The target is a thioredoxin family protein from Actinomycetes.

Target sequence: MVQVLVLYFASCPNWPEAGRRVRHALDQVGHPETAVTFVPVETDAEAAALGLRGSPTITVDGEDLFPAVLPPAGLSCRIYPTTSGPAGVPDLPDLIAALRERARR

Starting nanobody, numbered sequentially along the chain: EVQLVESGGGLVQAGGSLRLSCAASGRLSGIYFIGWFRQAPGKERTFVARIMVRSGRTYYADSVKGRFTISRDNAKNTVYLQMNSLKPEDTAIYYCAAFLLYNDTSSKLYWGQGTQVTVSS

Structure prediction before any mutation:
Amino acid sequence: MVQVLVLYFASCPNWPEAGRRVRHALDQVGHPETAVTFVPVETDAEAAALGLRGSPTITVDGEDLFPAVLPPAGLSCRIYPTTSGPAGVPDLPDLIAALRERARR
Amino acid sequence: EVQLVESGGGLVQAGGSLRLSCAASGRLSGIYFIGWFRQAPGKERTFVARIMVRSGRTYYADSVKGRFTISRDNAKNTVYLQMNSLKPEDTAIYYCAAFLLYNDTSSKLYWGQGTQVTVSS
Repeated sequence: MVQVLVLYFASCPNWPEAGRRVRHALDQVGHPETAVTFVPVETDAEAAALGLRGSPTITVDGEDLFPAVLPPAGLSCRIYPTTSGPAGVPDLPDLIAALRERARR
Repeated sequence: EVQLVESGGGLVQAGGSLRLSCAASGRLSGIYFIGWFRQAPGKERTFVARIMVRSGRTYYADSVKGRFTISRDNAKNTVYLQMNSLKPEDTAIYYCAAFLLYNDTSSKLYWGQGTQVTVSS
């Protein structure tokens, strides 16, 4: 059973939408039983320890779901590339694809 | 409500080995990971290694891969860091950290007091 976390910095507004999309993606890839856990990150020490690389960061079993676009760890708002341009959350199709690829490991 | 106690630090020559221990006590249900972080003089605290308690998966900083091994004794609630082929650059205070998830919206990060590792050339 995998553990899925949404790490966030409260001043960045996108974490609730990220949570909704992650929930939707998990249901679609056949993991309705997997909880989405929200983790506030408030200090630089916490960001380093928990691996917040801009808010929101989505991890599966402690690993960033999008490692190819890792910004530095920090209390900042994360930008994800999408087909519609840069955005504060990943698109649902990208989340589904990343979760499916993670399951093959 | 969680206490972490590091031990095993000390002075060692380059190329040598040390094993650090982190004993966890208190209310331990819900541990997500236990890990090691280090802080060199004048630098920020950085990630060294962690072990995910549920899955057993381990993760390492690039600078220590192949030299350091993290392991856990579930029966004793103790996590070890075996450090081999030590370099002067590994000199730092080593901190144990435990991150606990209490529910979907409640969590806490605990730190130990730190143990000094000094690697002489």

All structures and binding effects described here are computed predictions, and none is an experimental measurement.

The first candidate puts threonine in place of the nanobody's Ser55 in CDR2 and valine in place of Asp104 in CDR3. It is predicted to bind better and becomes the incumbent. Thr55 rests against the target's Asp61, where serine had no lasting contact. Val104 keeps the backbone hydrogen bond to the target's Phe38 and adds nonpolar packing on Val36. The binder also settles differently, with Tyr32 reaching the target's Leu50 and Phe33 its Ala49, while Tyr59 loses a hydrogen bond to Asp61. Either substitution could be responsible.

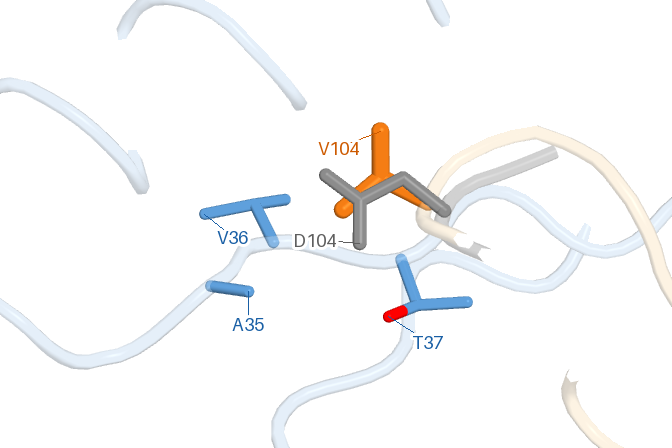
Valine (new side chain, orange) in place of Asp104 (old side chain, gray), beside target residues Ala35, Val36 and Thr37 (blue). Dashes in these pictures mark polar contacts in a single prediction; a bond that most other predictions lack is treated as absent in the text.

Tyrosine in place of both Arg50 in CDR2 and Asn103 in CDR3 ranks far worse. Asn103 only grazed the target's Thr37, but Arg50 lay against Ala49 and hydrogen-bonded to the backbones of Ala49 and Gly62. A rigid ring would struggle to replace arginine's long reach and multiple donors. That explanation is tentative, because this candidate yields no reliable binding pose.

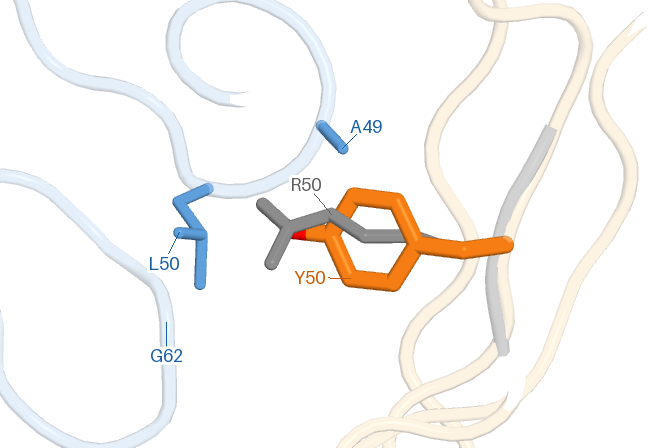
Tyrosine in place of Arg50, overlaid on the earlier design's pose, near target Ala49, Leu50 and Gly62.

With leucine in place of Met52 in CDR2 and isoleucine in place of Thr105 in CDR3, the design is predicted to bind better, and both substitutions are carried forward. Old and new side chains alike only brush the target, at Asp61 and Gly62 for position 52 and at Phe38 for position 105. Elsewhere, the binder's Leu101 gains packing on Thr37, and Arg50 loses its bond to Gly62. These contacts do not clearly explain the gain.

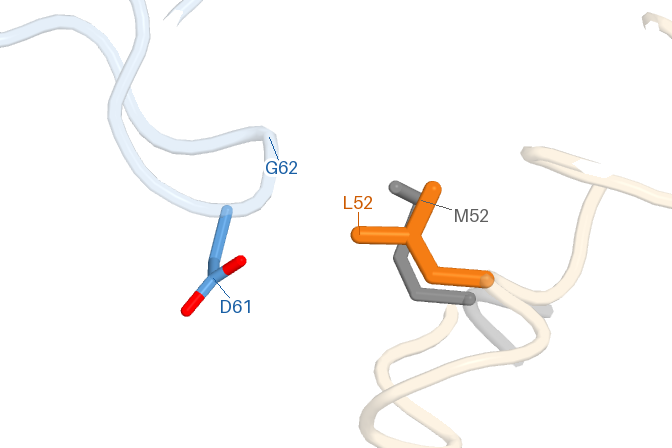
Leucine in place of Met52, near target Asp61 and Gly62.

Leucine in place of Val104, together with tyrosine in place of Ile105, is computed to be unfavorable. Tyr105 does lie against the target's Phe38, and Leu104 retains the backbone bond to it, but the packing on Val36 disappears. The binder's Tyr32, Phe33 and Phe37 also lose contacts with the target helix at Leu50, Ala49 and Ala45. The bulkier pair may tip the nanobody away from that helix, at a cost that new CDR2 contacts around Asp61 do not repay.

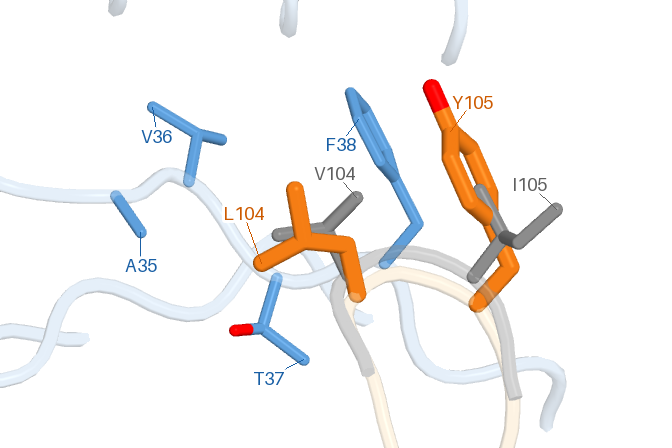
Leucine in place of Val104 and tyrosine in place of Ile105, along target residues Ala35 to Phe38.

Next come tryptophan in place of Val53 in CDR2 and arginine in place of Leu109 in CDR3, and the ranking is essentially unchanged. Neither residue at position 53 engages the target consistently. Arg109 forms a salt bridge with the target's Glu46, which leucine merely skimmed, and a hydrogen bond to the backbone of Pro40. The cost of taking charged groups out of water may offset these bonds. The incumbent stays.

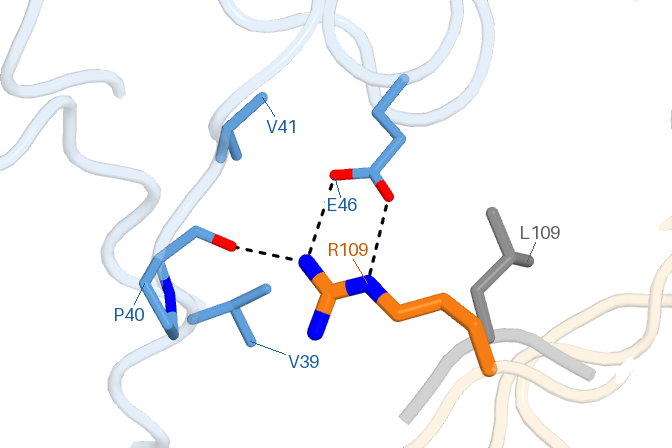
Arginine in place of Leu109, with target Val39, Pro40, Val41 and Glu46.

A candidate with lysine in place of Arg57 in CDR2 and isoleucine in place of Ser107 in CDR3 is predicted to bind worse. Lys57 preserves the salt bridge to the target's Glu63 but sits near the like charge of Arg102. Ile107 presses on Val39 and Pro40, which serine hardly reached. Meanwhile, the binder's Val104 loses both its packing on Val36 and its backbone bond to Phe38, suggesting that added bulk at 107 may lever CDR3 off the target strand.

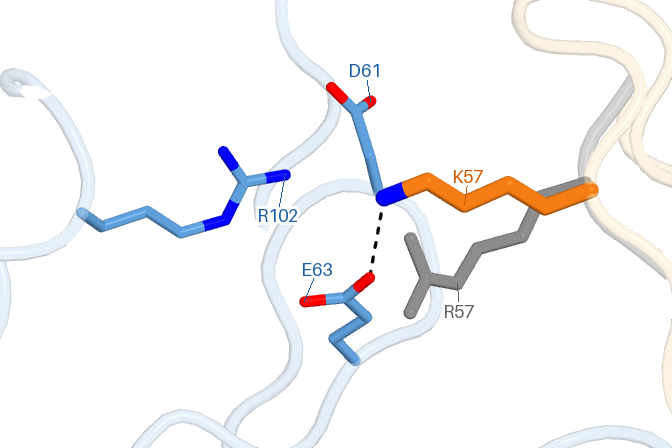
Lysine in place of Arg57, near target Asp61, Glu63 and Arg102.

Isoleucine in place of Leu101 in CDR3, paired with arginine in place of Leu109, is predicted to be tolerated, with no real gain. Ile101 holds on to the target's Thr37 and also reaches Leu5, so either branched shape seems to suit these strand residues. Arg109 again bonds to Glu46 and Pro40. Neither substitution is kept.

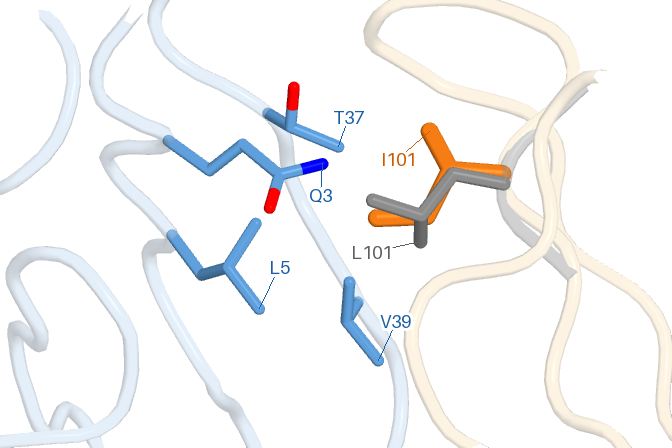
Isoleucine in place of Leu101, among target Gln3, Leu5, Thr37 and Val39.

Histidine in place of Thr55 and phenylalanine in place of Leu109 rank about level with the incumbent, which is retained. His55 adds a hydrogen bond to the packing that threonine had on the target's Asp61, and Phe109 covers Glu46 and Leu50. The binder's Arg57 picks up a bond to the Asp61 backbone, but Arg54 loses its salt bridge to that residue. The aspartate may simply be trading partners.

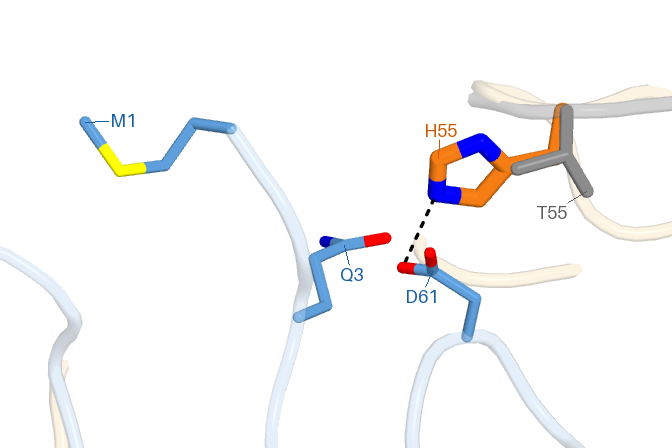
Histidine in place of Thr55, with target Met1, Gln3 and Asp61.

Proline in place of Phe33 in CDR1, combined with leucine in place of Tyr59 in CDR2, is predicted to be very damaging. Pro33 still touches the target's Ala49 and Leu50, and position 59 remains marginal, close to Ala48. The losses appear elsewhere: the binder's Arg54, Leu101 and Val104 come away from Met1, Thr37 and Val36, respectively. Proline offers less surface than phenylalanine and constrains the backbone, which could disturb the neighboring loops.

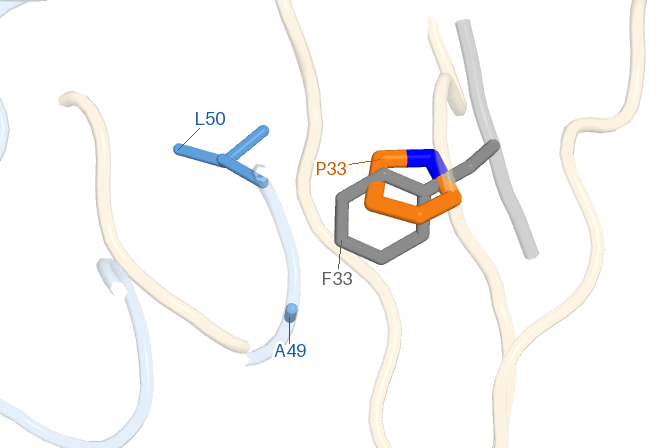
Proline in place of Phe33, beside target Ala49 and Leu50.

Asparagine in place of Tyr32 and serine in place of Phe33, both in CDR1, rank far worse, and no convincing complex emerges. In the incumbent, Tyr32 spans the target's Gln3, Leu5 and Leu50 and hydrogen-bonds to the backbone of Gly62, while Phe33 covers Ala49 and Leu50. Small polar side chains probably leave this largely nonpolar patch unfilled.

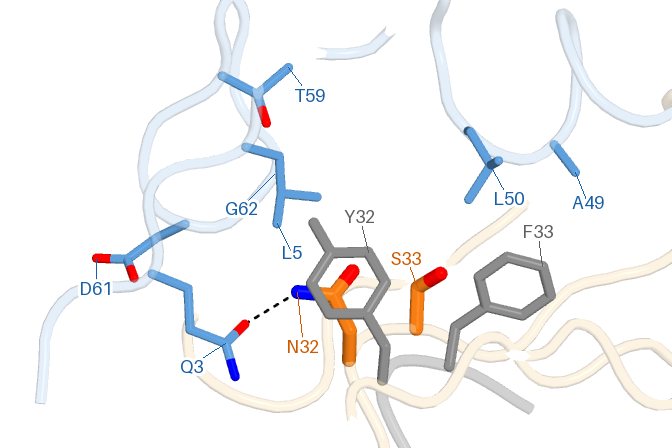
Asparagine in place of Tyr32 and serine in place of Phe33, with target residues including Gln3, Leu5, Ala49, Leu50 and Gly62.

Putting aspartate in place of both Arg57 and Asn103 makes little difference to predicted binding, and the incumbent stands. Position 103 still only grazes the target's Thr37. At position 57, a salt bridge with Glu63 gives way to two negative charges near each other. Since even this reversal is tolerated, the bridge probably contributes little.

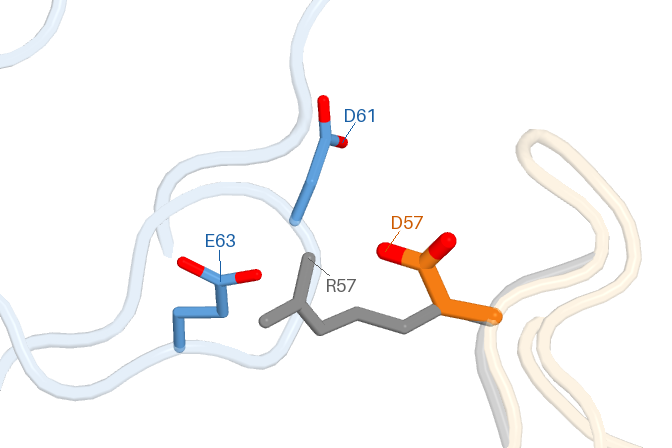
Aspartate in place of Arg57, near target Asp61 and Glu63.

Serine in place of Arg54 in CDR2, along with threonine in place of Val104, is computed to be unfavorable. Arg54 lay along the target's Met1 and Gln3, hydrogen-bonded to the Met1 backbone and formed a salt bridge with Asp61. The short serine keeps none of this. Thr104 is shaped like valine but more polar, and it retains the backbone bond to Phe38 while losing the packing on Val36. Both losses could matter.

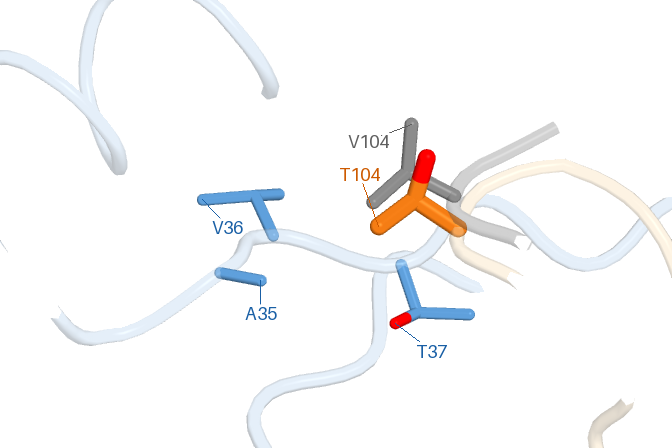
Threonine in place of Val104, beside target Ala35, Val36 and Thr37.

Methionine in place of Leu52 and tyrosine in place of Arg54 are predicted to bind much worse. The restored Met52 sits more closely on the target's Asp61 and Gly62, but Tyr54 keeps only the packing on Met1, without arginine's polar bonds. As with the Leu104 and Tyr105 pair, the binder's Tyr59 regains its bond to Asp61 while Tyr32, Phe33 and Phe37 lose helix contacts. The recurring pattern suggests that the helix is the more valuable side to hold.

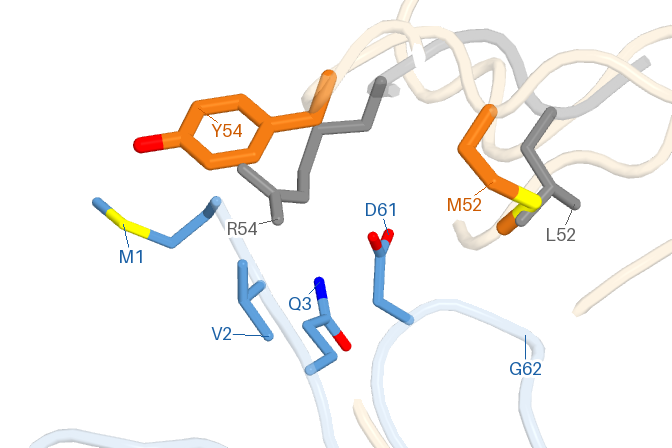
Tyrosine in place of Arg54 and methionine in place of Leu52, with target Met1, Val2, Gln3, Asp61 and Gly62.

With valine in place of Tyr32 and phenylalanine in place of Leu101, the candidate ranks far worse and has no dependable pose. Valine has neither the length to span the target's Gln3, Leu5 and Leu50 nor a hydroxyl to offer Gly62. Phenylalanine might also crowd Thr37, where leucine and isoleucine both fit, so the two effects cannot be separated.

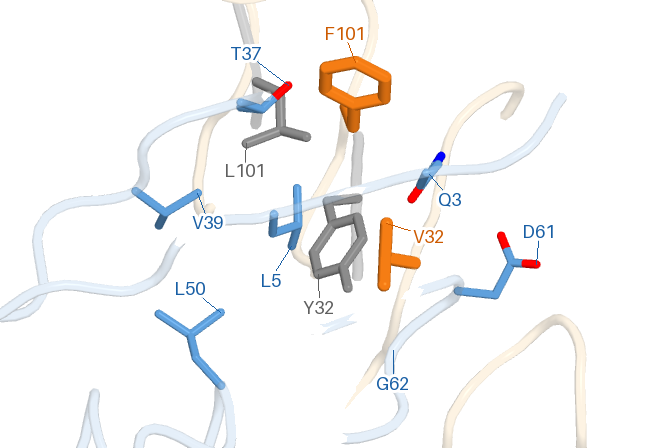
Valine in place of Tyr32 and phenylalanine in place of Leu101, with target residues including Gln3, Leu5, Thr37, Leu50 and Gly62.

Serine in place of Arg57, with arginine in place of Leu109, is computed to be roughly neutral and is not adopted. Ser57 gives up the salt bridge to the target's Glu63 and finds no stable replacement, while Arg109 once more bonds to Glu46 and Pro40. The changes could cancel, but earlier candidates suggest that neither counts for much.

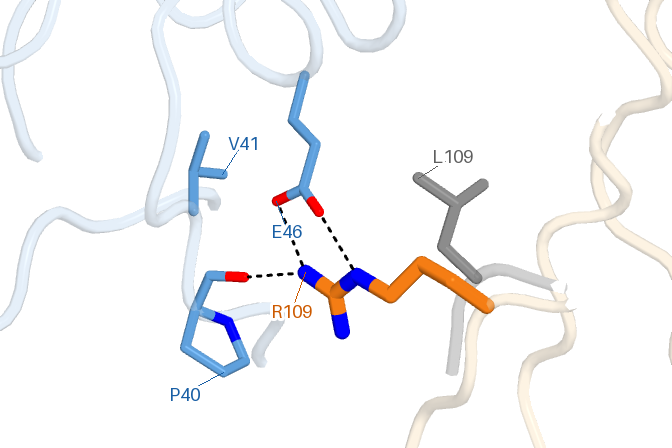
Arginine in place of Leu109, near target Pro40, Val41 and Glu46.

Aspartate in place of both Phe33 and Ser107 is predicted to be severely damaging, leaving the binding pose uncertain. Phe33 covered the target's Ala49 and Leu50, and Ser107 lay just at the edge of Val39 and Pro40. Each substitution would bring a carboxylate to nonpolar side chains that cannot replace its surrounding water, a plausible penalty at either site.

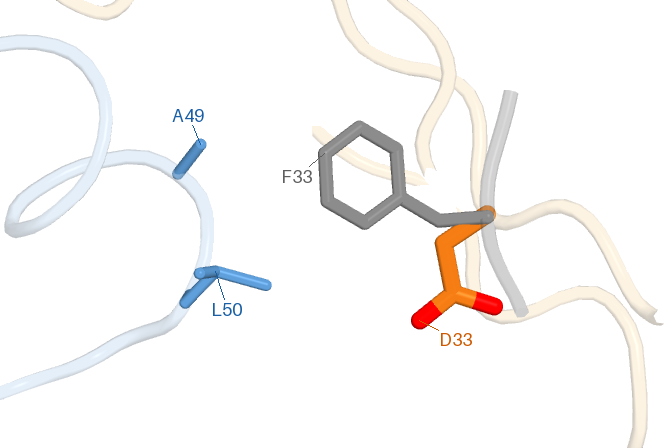
Aspartate in place of Phe33, beside target Ala49 and Leu50.

Serine in place of Arg57, now with leucine in place of Phe99 in CDR3, is predicted to be advantageous and takes over as the incumbent. Ser57 again lacks a lasting contact. Leu99 stays on the target's Leu50 but no longer reaches Val39, as phenylalanine did. Serine brought no gain in its earlier pairing, which hints that the smaller leucine fits more comfortably. Leucine is never tested alone, however, and the contacts do not explain the improvement.

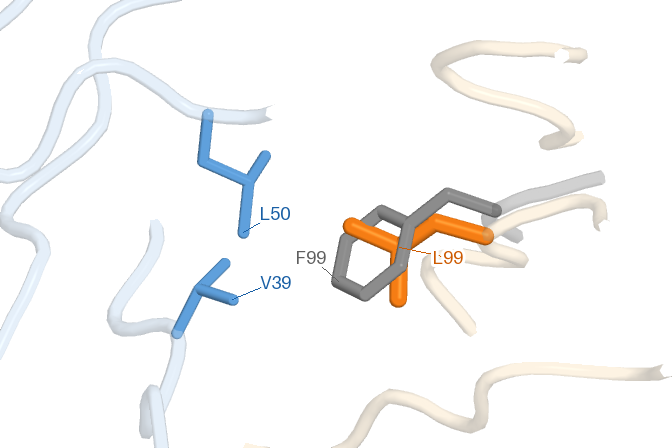
Leucine in place of Phe99, with target Val39 and Leu50.

This is the best design overall, carrying Leu52, Thr55, Ser57, Leu99, Val104 and Ile105. It is predicted to bind far better than the starting nanobody, and its interface is modelled with confidence.

Final sequence: EVQLVESGGGLVQAGGSLRLSCAASGRLSGIYFIGWFRQAPGKERTFVARILVRTGSTYYADSVKGRFTISRDNAKNTVYLQMNSLKPEDTAIYYCAALLLYNVISSKLYWGQGTQVTVSS

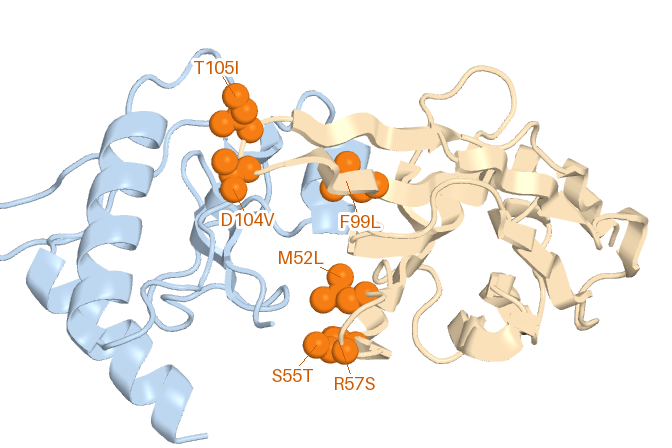
The final complex, with the target in pale blue, the binder in pale orange and the side chains that differ from the start as orange spheres.

Against this target, the predictions favor nonpolar cover for the helix bearing Ala45, Ala48, Ala49 and Leu50. The binder supplies it through aromatic residues at 32 and 33, framework Phe37 and Phe47, and leucine at 99. Tyr32 also links the helix to the target's Gln3, Leu5 and Gly62. Along the neighboring strand and the loop leading into it, the predictions favor modest aliphatic side chains: leucine or isoleucine at binder position 101 against Thr37, and valine at 104 against Val36, with its backbone bonded to Phe38.

The favored polar contacts come from the binder's Arg50, which reaches the Ala49 backbone, and Arg54, which reaches Met1 and Asp61, with Thr55 packed alongside. Positions 57 and 109 are more permissive, and their salt bridges bring no clear predicted benefit. The computed results argue against replacing the CDR1 rings with small or charged residues, giving up either of those arginines, or adding CDR3 bulk that wins a local contact while loosening the hold on the helix or strand.